Interviewer: What is the target, and where does the binder sit?

Designer: It is an AtuA-like ferredoxin-fold domain-containing protein from Pseudomonadota, possibly just one domain of it. The binder, an antibody Fv, covers a patch of helix, strand and loop. Every structure and outcome here is a computer prediction, not a measurement.

Interviewer: Here is the target: MKLRLSQIAHARSGDKADRADIGLFAWGEAGYAALLEAVTPQRVADHFAHLLGGNEATRVERYPLPNILALKFVLNGALSGGAAHSLRSDNLGKTIAAQLLRMEVELSEDLASKLLDEARRATEAM

And the starting design: VH: EVQLVESGGGLVQPGGSLRLSCAASGFTFDDYAMHWVRQAPGKGLEWVASIIAVIDYTSYADSVKGRFTISADTSKNTAYLQMNSLRAEDTAVYYCARSPAGSGSSDRSGSYLRFDYWGQGTLVTVSS VL: DIQMTQSPSSLSASVGDRVTITCRASQSISKYLAWYQQKPGKAPKLLIYSASSLQSGVPSRFSGSRSGTDFTLTISSLQPEDFATYYCQQLLSTSFTFGQGTKVEIK

This is the structural model for those sequences.
Amino acid sequence: MKLRLSQIAHARSGDKADRADIGLFAWGEAGYAALLEAVTPQRVADHFAHLLGGNEATRVERYPLPNILALKFVLNGALSGGAAHSLRSDNLGKTIAAQLLRMEVELSEDLASKLLDEARRATEAM
Amino acid sequence: EVQLVESGGGLVQPGGSLRLSCAASGFTFDDYAMHWVRQAPGKGLEWVASIIAVIDYTSYADSVKGRFTISADTSKNTAYLQMNSLRAEDTAVYYCARSPAGSGSSDRSGSYLRFDYWGQGTLVTVSS
Amino acid sequence: DIQMTQSPSSLSASVGDRVTITCRASQSISKYLAWYQQKPGKAPKLLIYSASSLQSGVPSRFSGSRSGTDFTLTISSLQPEDFATYYCQQLLSTSFTFGQGTKVEIK
Repeated sequence: MKLRLSQIAHARSGDKADRADIGLFAWGEAGYAALLEAVTPQRVADHFAHLLGGNEATRVERYPLPNILALKFVLNGALSGGAAHSLRSDNLGKTIAAQLLRMEVELSEDLASKLLDEARRATEAM
Repeated sequence: EVQLVESGGGLVQPGGSLRLSCAASGFTFDDYAMHWVRQAPGKGLEWVASIIAVIDYTSYADSVKGRFTISADTSKNTAYLQMNSLRAEDTAVYYCARSPAGSGSSDRSGSYLRFDYWGQGTLVTVSS
Repeated sequence: DIQMTQSPSSLSASVGDRVTITCRASQSISKYLAWYQQKPGKAPKLLIYSASSLQSGVPSRFSGSRSGTDFTLTISSLQPEDFATYYCQQLLSTSFTFGQGTKVEIK
């Protein structure tokens, strides 16, 4: 079953204009474990290949932050690609985080149902 | 050769403070998270705190939150544990350990979460 | 917090024996489990990570497996240097919880 990350997670970008980083946050431990498995540096590099000027996994650093159920991504080369000027002129926080959340991941039907329910419970409690 | 050397342990009274150091060598310090793990005499292992210095990320066990502070000085390749308001149950050998912090290269193997090198430990005794 | 229940707490074995140690998580931790060996007066040493991946420099007689929330460390033919205490650790959640340990002794 294909889900968009926006259905099971939330994201924000860093404040600093001189690097592109994204926090991807799960709503609970099950979601965090699924994101850790599915949202690899290679997947992120492929997703942002146009911005990075290539799709080598080494262009993407990933830092698991289990205390806050998050993965932090640092995109190397985001300021040197064909779209680098528009990233500098845009609010990076609103643009690249939203773009990451459009990524689709393939999950079993049981896991997808569990994560959709987890996200629903978390957002209703807000 | 990878080395982690702890220092700063000793005898302290309850309510006192100590600062532990973990001097690292033989690897790129910024590529690793640093951890403190303690072992009370004759007991098992208990995780205490972690730091990923390059992204200013820290985390703590509930038993030490508000009393202990982990920090690092990347120019000295050294992690620290400031221990305040010490209690008898904090008596233990304190180990520092490292784990790959993140890097696309490290994560390509399918897992990077592992404490792959440990120091020899420093003893902290909290007693009147 | 995720609890790690390790069994047995101790065992006695002879050189050449097959030894099996089990660790059970109180909830799913996916594959995020490591195994460590600790000898008296020494620091722990990583053996297995991600449930079944052998750390570099660790002998192939050590192996790990997972079935749901049950994890197993196996020593296929026990050697004199393998007499130690073994710990599992979950690495999914912030508590990074260790099992209580299993002491492997000479029979």

Numbering runs sequentially along each chain. What touches what?

Designer: VH I52, V54, I55 and A101 gather around target Y63, while VH Y57 and S59 meet the loop at target N67. VL covers the helical face, including target E29, A33, L36 and E37, and reaches target P66. This is our first baseline, and each design is compared with the best so far.

Interviewer: Does VL Y32->Q/T94->L leave predicted binding intact?

Designer: No, it impairs it. VL Q32 still lies against target L36 but lacks the tyrosine's hydrogen bond to target E37, and VL K31 loses its salt bridge to that glutamate. VL L94 keeps target N67 but lets go of P66. Either mutation could be responsible, and neither is kept.

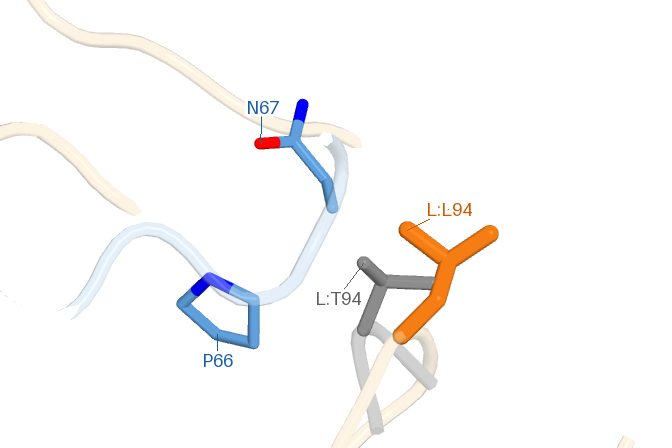
VL T94->L beside target P66 and N67, with the old side chain gray, the new one orange and target residues blue. Dashes in these pictures mark polar contacts in a single prediction; the text goes by what most predictions agree on, which may be fewer bonds.

Interviewer: Is VH I55->P bad news for binding?

Designer: Yes, predicted binding suffers badly, and the complex can't be placed reliably. The isoleucine in CDR-H2 touches target Y63, L65 and K72 at once. Proline has less reach and constrains the backbone, so it probably gives up that packing and may distort the loop. The isoleucine stays.

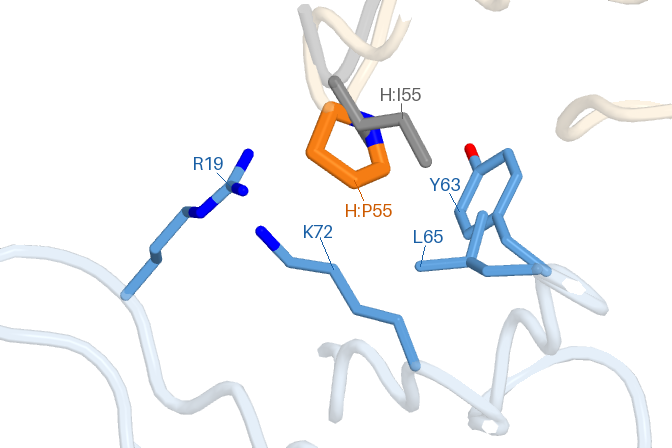
VH I55->P laid onto the earlier design's pose, near target R19, Y63, L65 and K72.

Interviewer: Would VH Y57->L/S59->D hurt the binder's grip?

Designer: Yes, it is expected to weaken it severely, again with no trustworthy pose. In the baseline, VH Y57 rests on target L65 and N67 and hydrogen-bonds to the N67 backbone, with VH S59 also against N67. Leucine's side chain can't make that bond, and aspartate may put a charge where it is poorly tolerated. The two effects can't be separated, and both mutations are dropped.

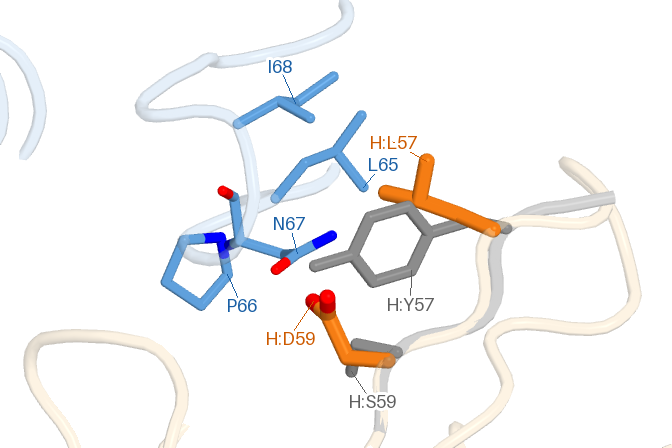
VH Y57->L/S59->D laid onto the earlier design's pose, near target L65, P66, N67 and I68.

Interviewer: What is the expected affinity change for VH I52->Y/G104->Y?

Designer: A decrease. VH Y104 in CDR-H3 lies against target T58, R59 and E61, where glycine only brushed the surface. But VH Y52 merely grazes target Y63, which the isoleucine packed against, and VH V54 loses Y63 too. The added bulk may displace CDR-H2, though I can't assign that to one tyrosine. The baseline stands.

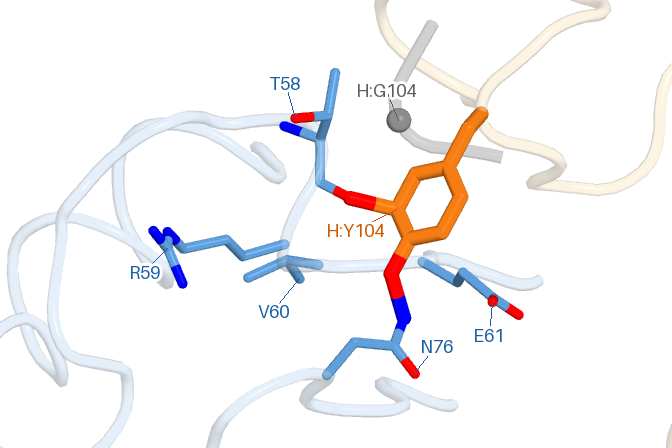
VH G104->Y near target T58, R59, V60, E61 and N76, with the old binder laid onto the new pose.

Interviewer: Describe the predicted consequence of VH G104->T.

Designer: Improvement. Threonine settles against target E61, which glycine hardly reached. Next door, VH S105 gains contact with target P41 and Q42, plus a backbone-to-backbone hydrogen bond with V60. A small branched residue is less flexible than glycine, so it plausibly helps CDR-H3 settle along the target strand. This becomes the baseline.

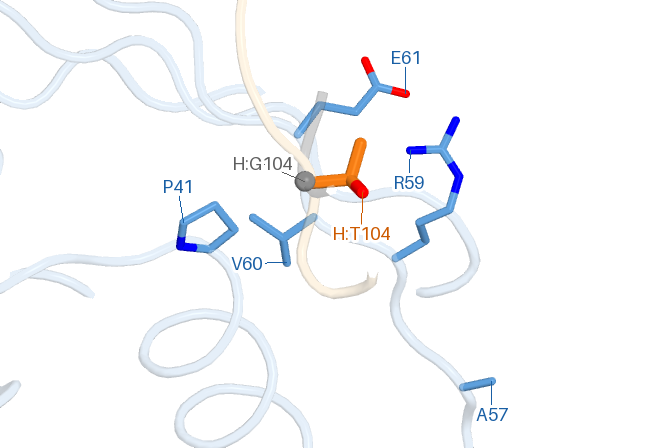
VH G104->T with target P41, A57, R59, V60 and E61.

Interviewer: How does VH Y112->L change binding?

Designer: It leaves predicted binding much as it is. This CDR-H3 tyrosine began against target P64, but in the current baseline it only skims target E37, and leucine makes no lasting contact. Elsewhere, VL T94 picks up target P66, while VL S93 loses its packing and hydrogen bond with target E29. The ring seems to contribute little now, and the mutation isn't adopted.

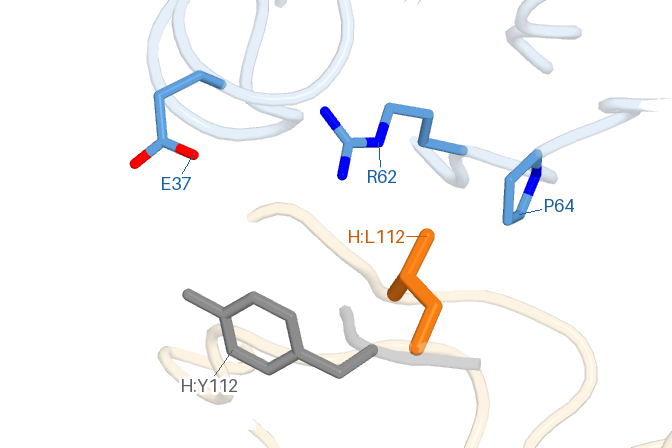
VH Y112->L with target E37, R62 and P64.

Interviewer: Does VL Y32->H leave binding intact?

Designer: Yes, it is essentially untouched in the prediction. Histidine keeps a ring against target L36 but loses the hydrogen bond to target E37, so that bond looks dispensable. The earlier decline with glutamine here may therefore owe more to the missing ring, the lost salt bridge or the accompanying VL T94->L. With nothing gained, tyrosine stays.

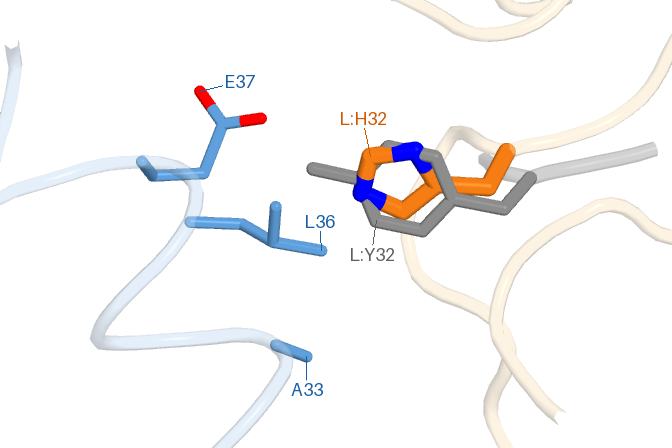
VL Y32->H with target A33, L36 and E37.

Interviewer: Is VH S103->E/VL F96->Y bad news for binding?

Designer: No, the prediction is neutral. VH E103 keeps serine's backbone hydrogen bond with target R62, adds a salt bridge to it and touches target P41. VL Y96 sits on target P66 as phenylalanine did, and VL S93 loses target E29. An exposed salt bridge often barely repays the cost of shedding water, which may apply here. Neither mutation is carried forward.

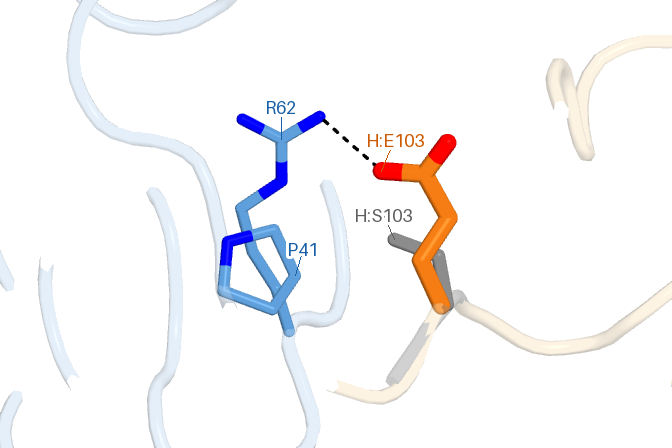
VH S103->E with target P41 and R62.

Interviewer: Would VH D107->S hurt the grip?

Designer: No, modelled binding holds steady. This CDR-H3 aspartate paired with target R62 in the starting design, but it has no persistent contact in the current baseline, and neither does serine. VL T94 gains target P66, while VH S105 loses target Q42 and VL S93 loses target E29. The charge appears unnecessary, and the baseline is unchanged.

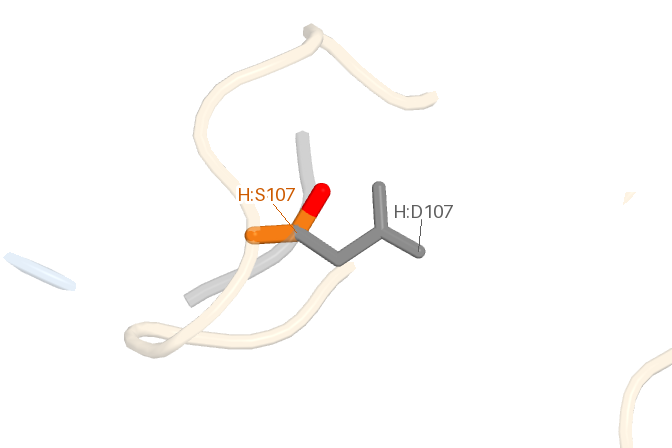
VH D107->S, with no target residue close enough to be drawn.

Interviewer: What is the expected affinity change for VH A101->P?

Designer: A decrease. Both residues touch target Y63. VH S105 loses target Q42 and VL S93 loses target E29, but that also happens in the previous, neutral design, so the contacts don't explain the drop. Proline may strain this end of CDR-H3. Alanine stays.

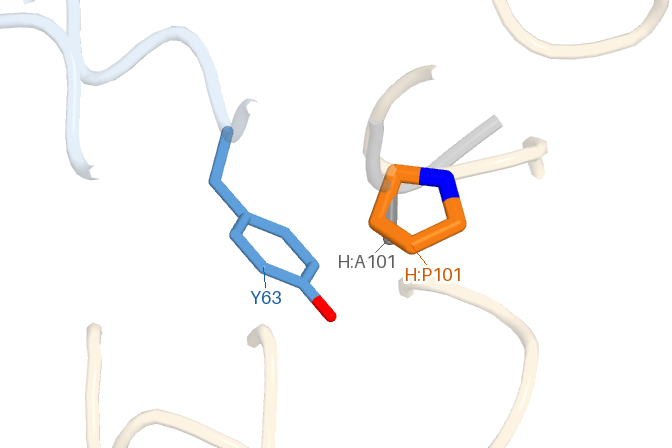
VH A101->P with target Y63.

Interviewer: What is predicted for VL L92->T/S93->R?

Designer: Decline, and a steep one. VL R93 swaps serine's hydrogen bond with target E29 for a salt bridge and adds a backbone hydrogen bond to target N67, which VL F96 now touches too. But VL T92 abandons the leucine's place against target Y32 and A33, only grazing P66, and VL Q27 loses its bond to target E29. I suspect the lost hydrophobic packing, though neither mutation is tested alone. Both are discarded.

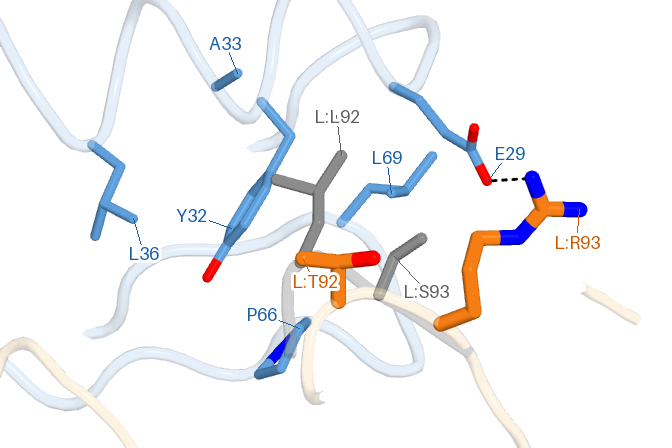
VL L92->T/S93->R with target E29, Y32, A33, L36, P66 and L69.

Interviewer: Briefly, how does VH G102->S/S103->A change binding?

Designer: It boosts predicted binding. VH S102 packs against target Y63, where glycine made only glancing contact. VH A103 retains the backbone hydrogen bond with target R62, which needs no particular side chain, and adds target P41. VL S93 loses target E29 again, apparently at little cost. A closer fit along the strand is the likely reason, and the pair enters the baseline together.

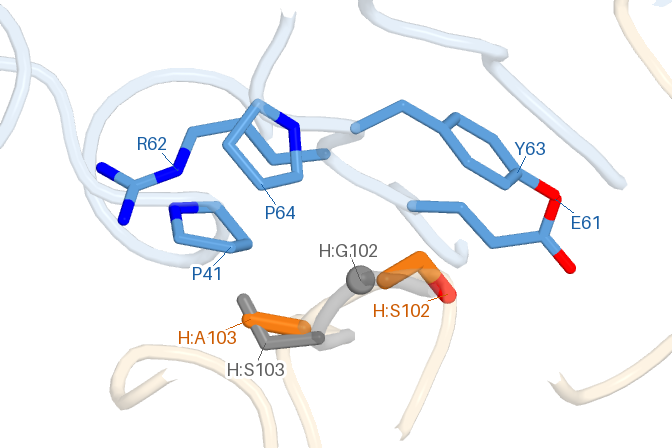
VH G102->S/S103->A with target P41, E61, R62, Y63 and P64.

Interviewer: Does VH S102->F/VL S30->I leave binding intact?

Designer: Yes, and it is predicted to improve it. VH F102 spans target E61 and Y63, where serine reached only Y63. In CDR-L1, VL I30 covers target A33 and E37, where serine scarcely met E37. Both bury more nonpolar surface, probably including the glutamates' carbon stems. I can't divide the credit, and both join the baseline.

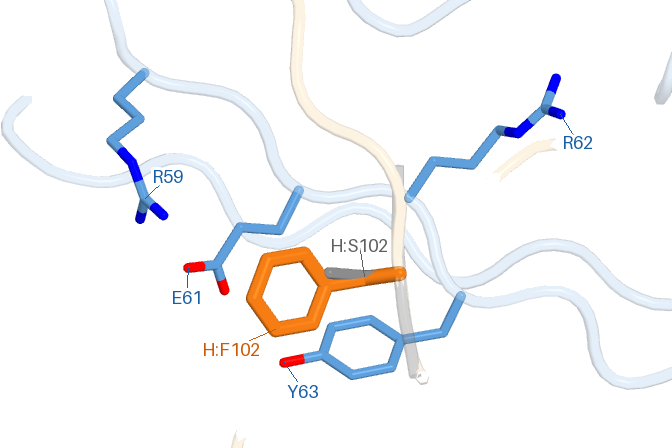
VH S102->F with target R59, E61, R62 and Y63.

Interviewer: Is VL F96->Y on its own bad news?

Designer: No, it is neutral in the prediction. Either CDR-L3 ring lies on target P66, a typical aromatic-proline pairing, and the hydroxyl finds no partner on the target. VH T104 gains contact with target R59 without evident benefit. Phenylalanine stays.

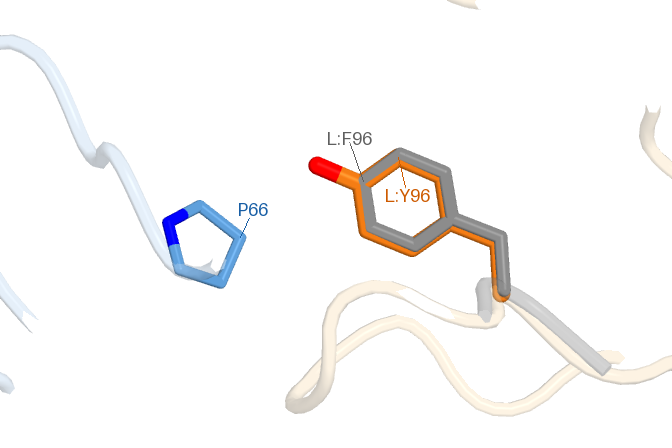
VL F96->Y with target P66.

Interviewer: Would VH Y112->F/VL F96->Y hurt the grip?

Designer: No, it is expected to hold steady. Neither ring at VH 112 keeps a stable contact with the target, and VL Y96 again rests on target P66. That agrees with the earlier tolerance at both positions, and the baseline stands.

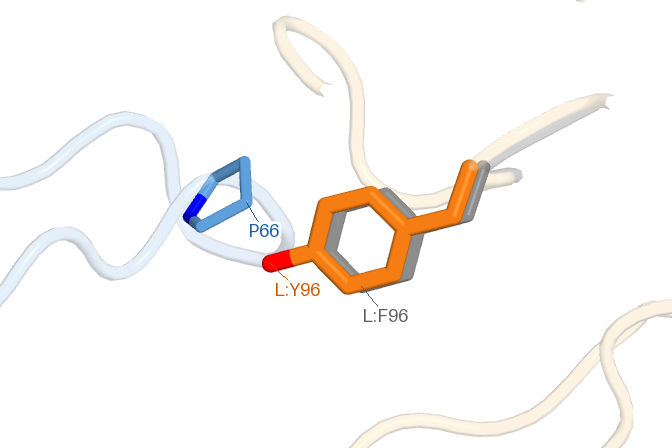
VL F96->Y with target P66.

Interviewer: What is the expected affinity change for VH S105->A?

Designer: None to speak of. Alanine keeps target Q42 but loses P41, while VH Y112 gains a hydrogen bond to target R62 and contact with P64. Those shifts may offset each other, and the serine hydroxyl seems inessential. The mutation isn't kept.

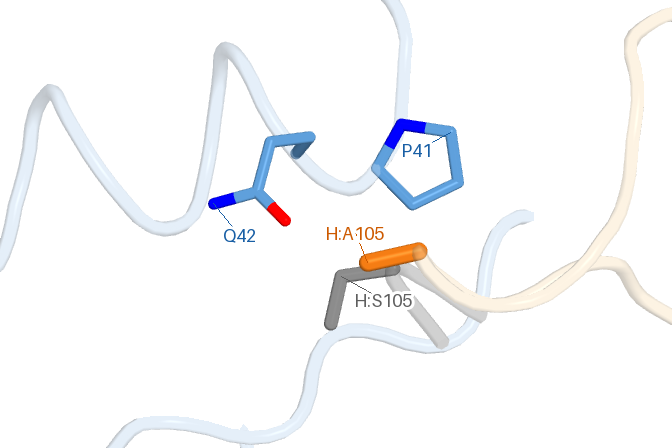
VH S105->A with target P41 and Q42.

Interviewer: Which design comes out best overall?

Designer: The one carrying VH G102->F/S103->A/G104->T and VL S30->I. It is predicted to bind far better than the start, with a confidently modelled interface.

Its sequence is: VH: EVQLVESGGGLVQPGGSLRLSCAASGFTFDDYAMHWVRQAPGKGLEWVASIIAVIDYTSYADSVKGRFTISADTSKNTAYLQMNSLRAEDTAVYYCARSPAFATSSDRSGSYLRFDYWGQGTLVTVSS VL: DIQMTQSPSSLSASVGDRVTITCRASQSIIKYLAWYQQKPGKAPKLLIYSASSLQSGVPSRFSGSRSGTDFTLTISSLQPEDFATYYCQQLLSTSFTFGQGTKVEIK

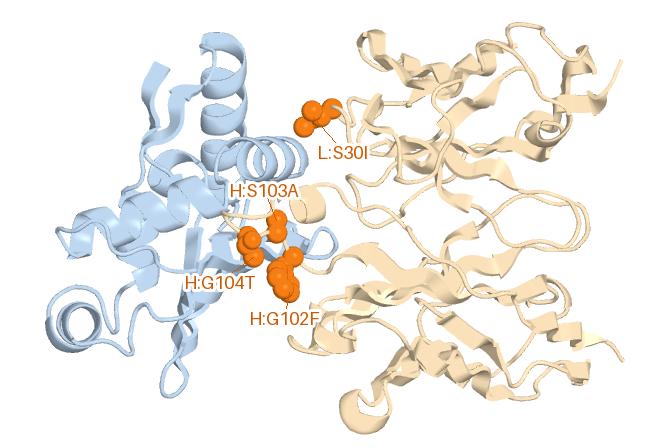
The whole final complex, with the target pale blue, the binder pale orange and side chains that differ from the start as orange spheres.

Interviewer: So what does this target want from a binder?

Designer: The predictions favor nonpolar packing around target Y63, supplied by VH I52, V54, I55, A101 and F102, with VH Y57 and S59 holding the loop at target N67. Along the strand, they favor filling out the CDR-H3 glycines, with phenylalanine at VH 102 and threonine at VH 104, while a small residue at VH 103 suffices for the backbone bond to target R62.

On the helical face, they favor hydrophobic side chains at VL 30 and 92 over target A33, a ring at VL 32 against target L36, and VL K31 paired with target E37. Target P66 accepts phenylalanine or tyrosine at VL 96. VH 105, 107 and 112 tolerate the substitutions tried.

They argue against proline at VH 55 or 101 and, less certainly because those mutations come in pairs, against enlarging VH I52 or replacing VH Y57 or VL L92. Designs that add salt bridges bring no predicted gain here, whereas those that improve all add close packing while preserving the existing core.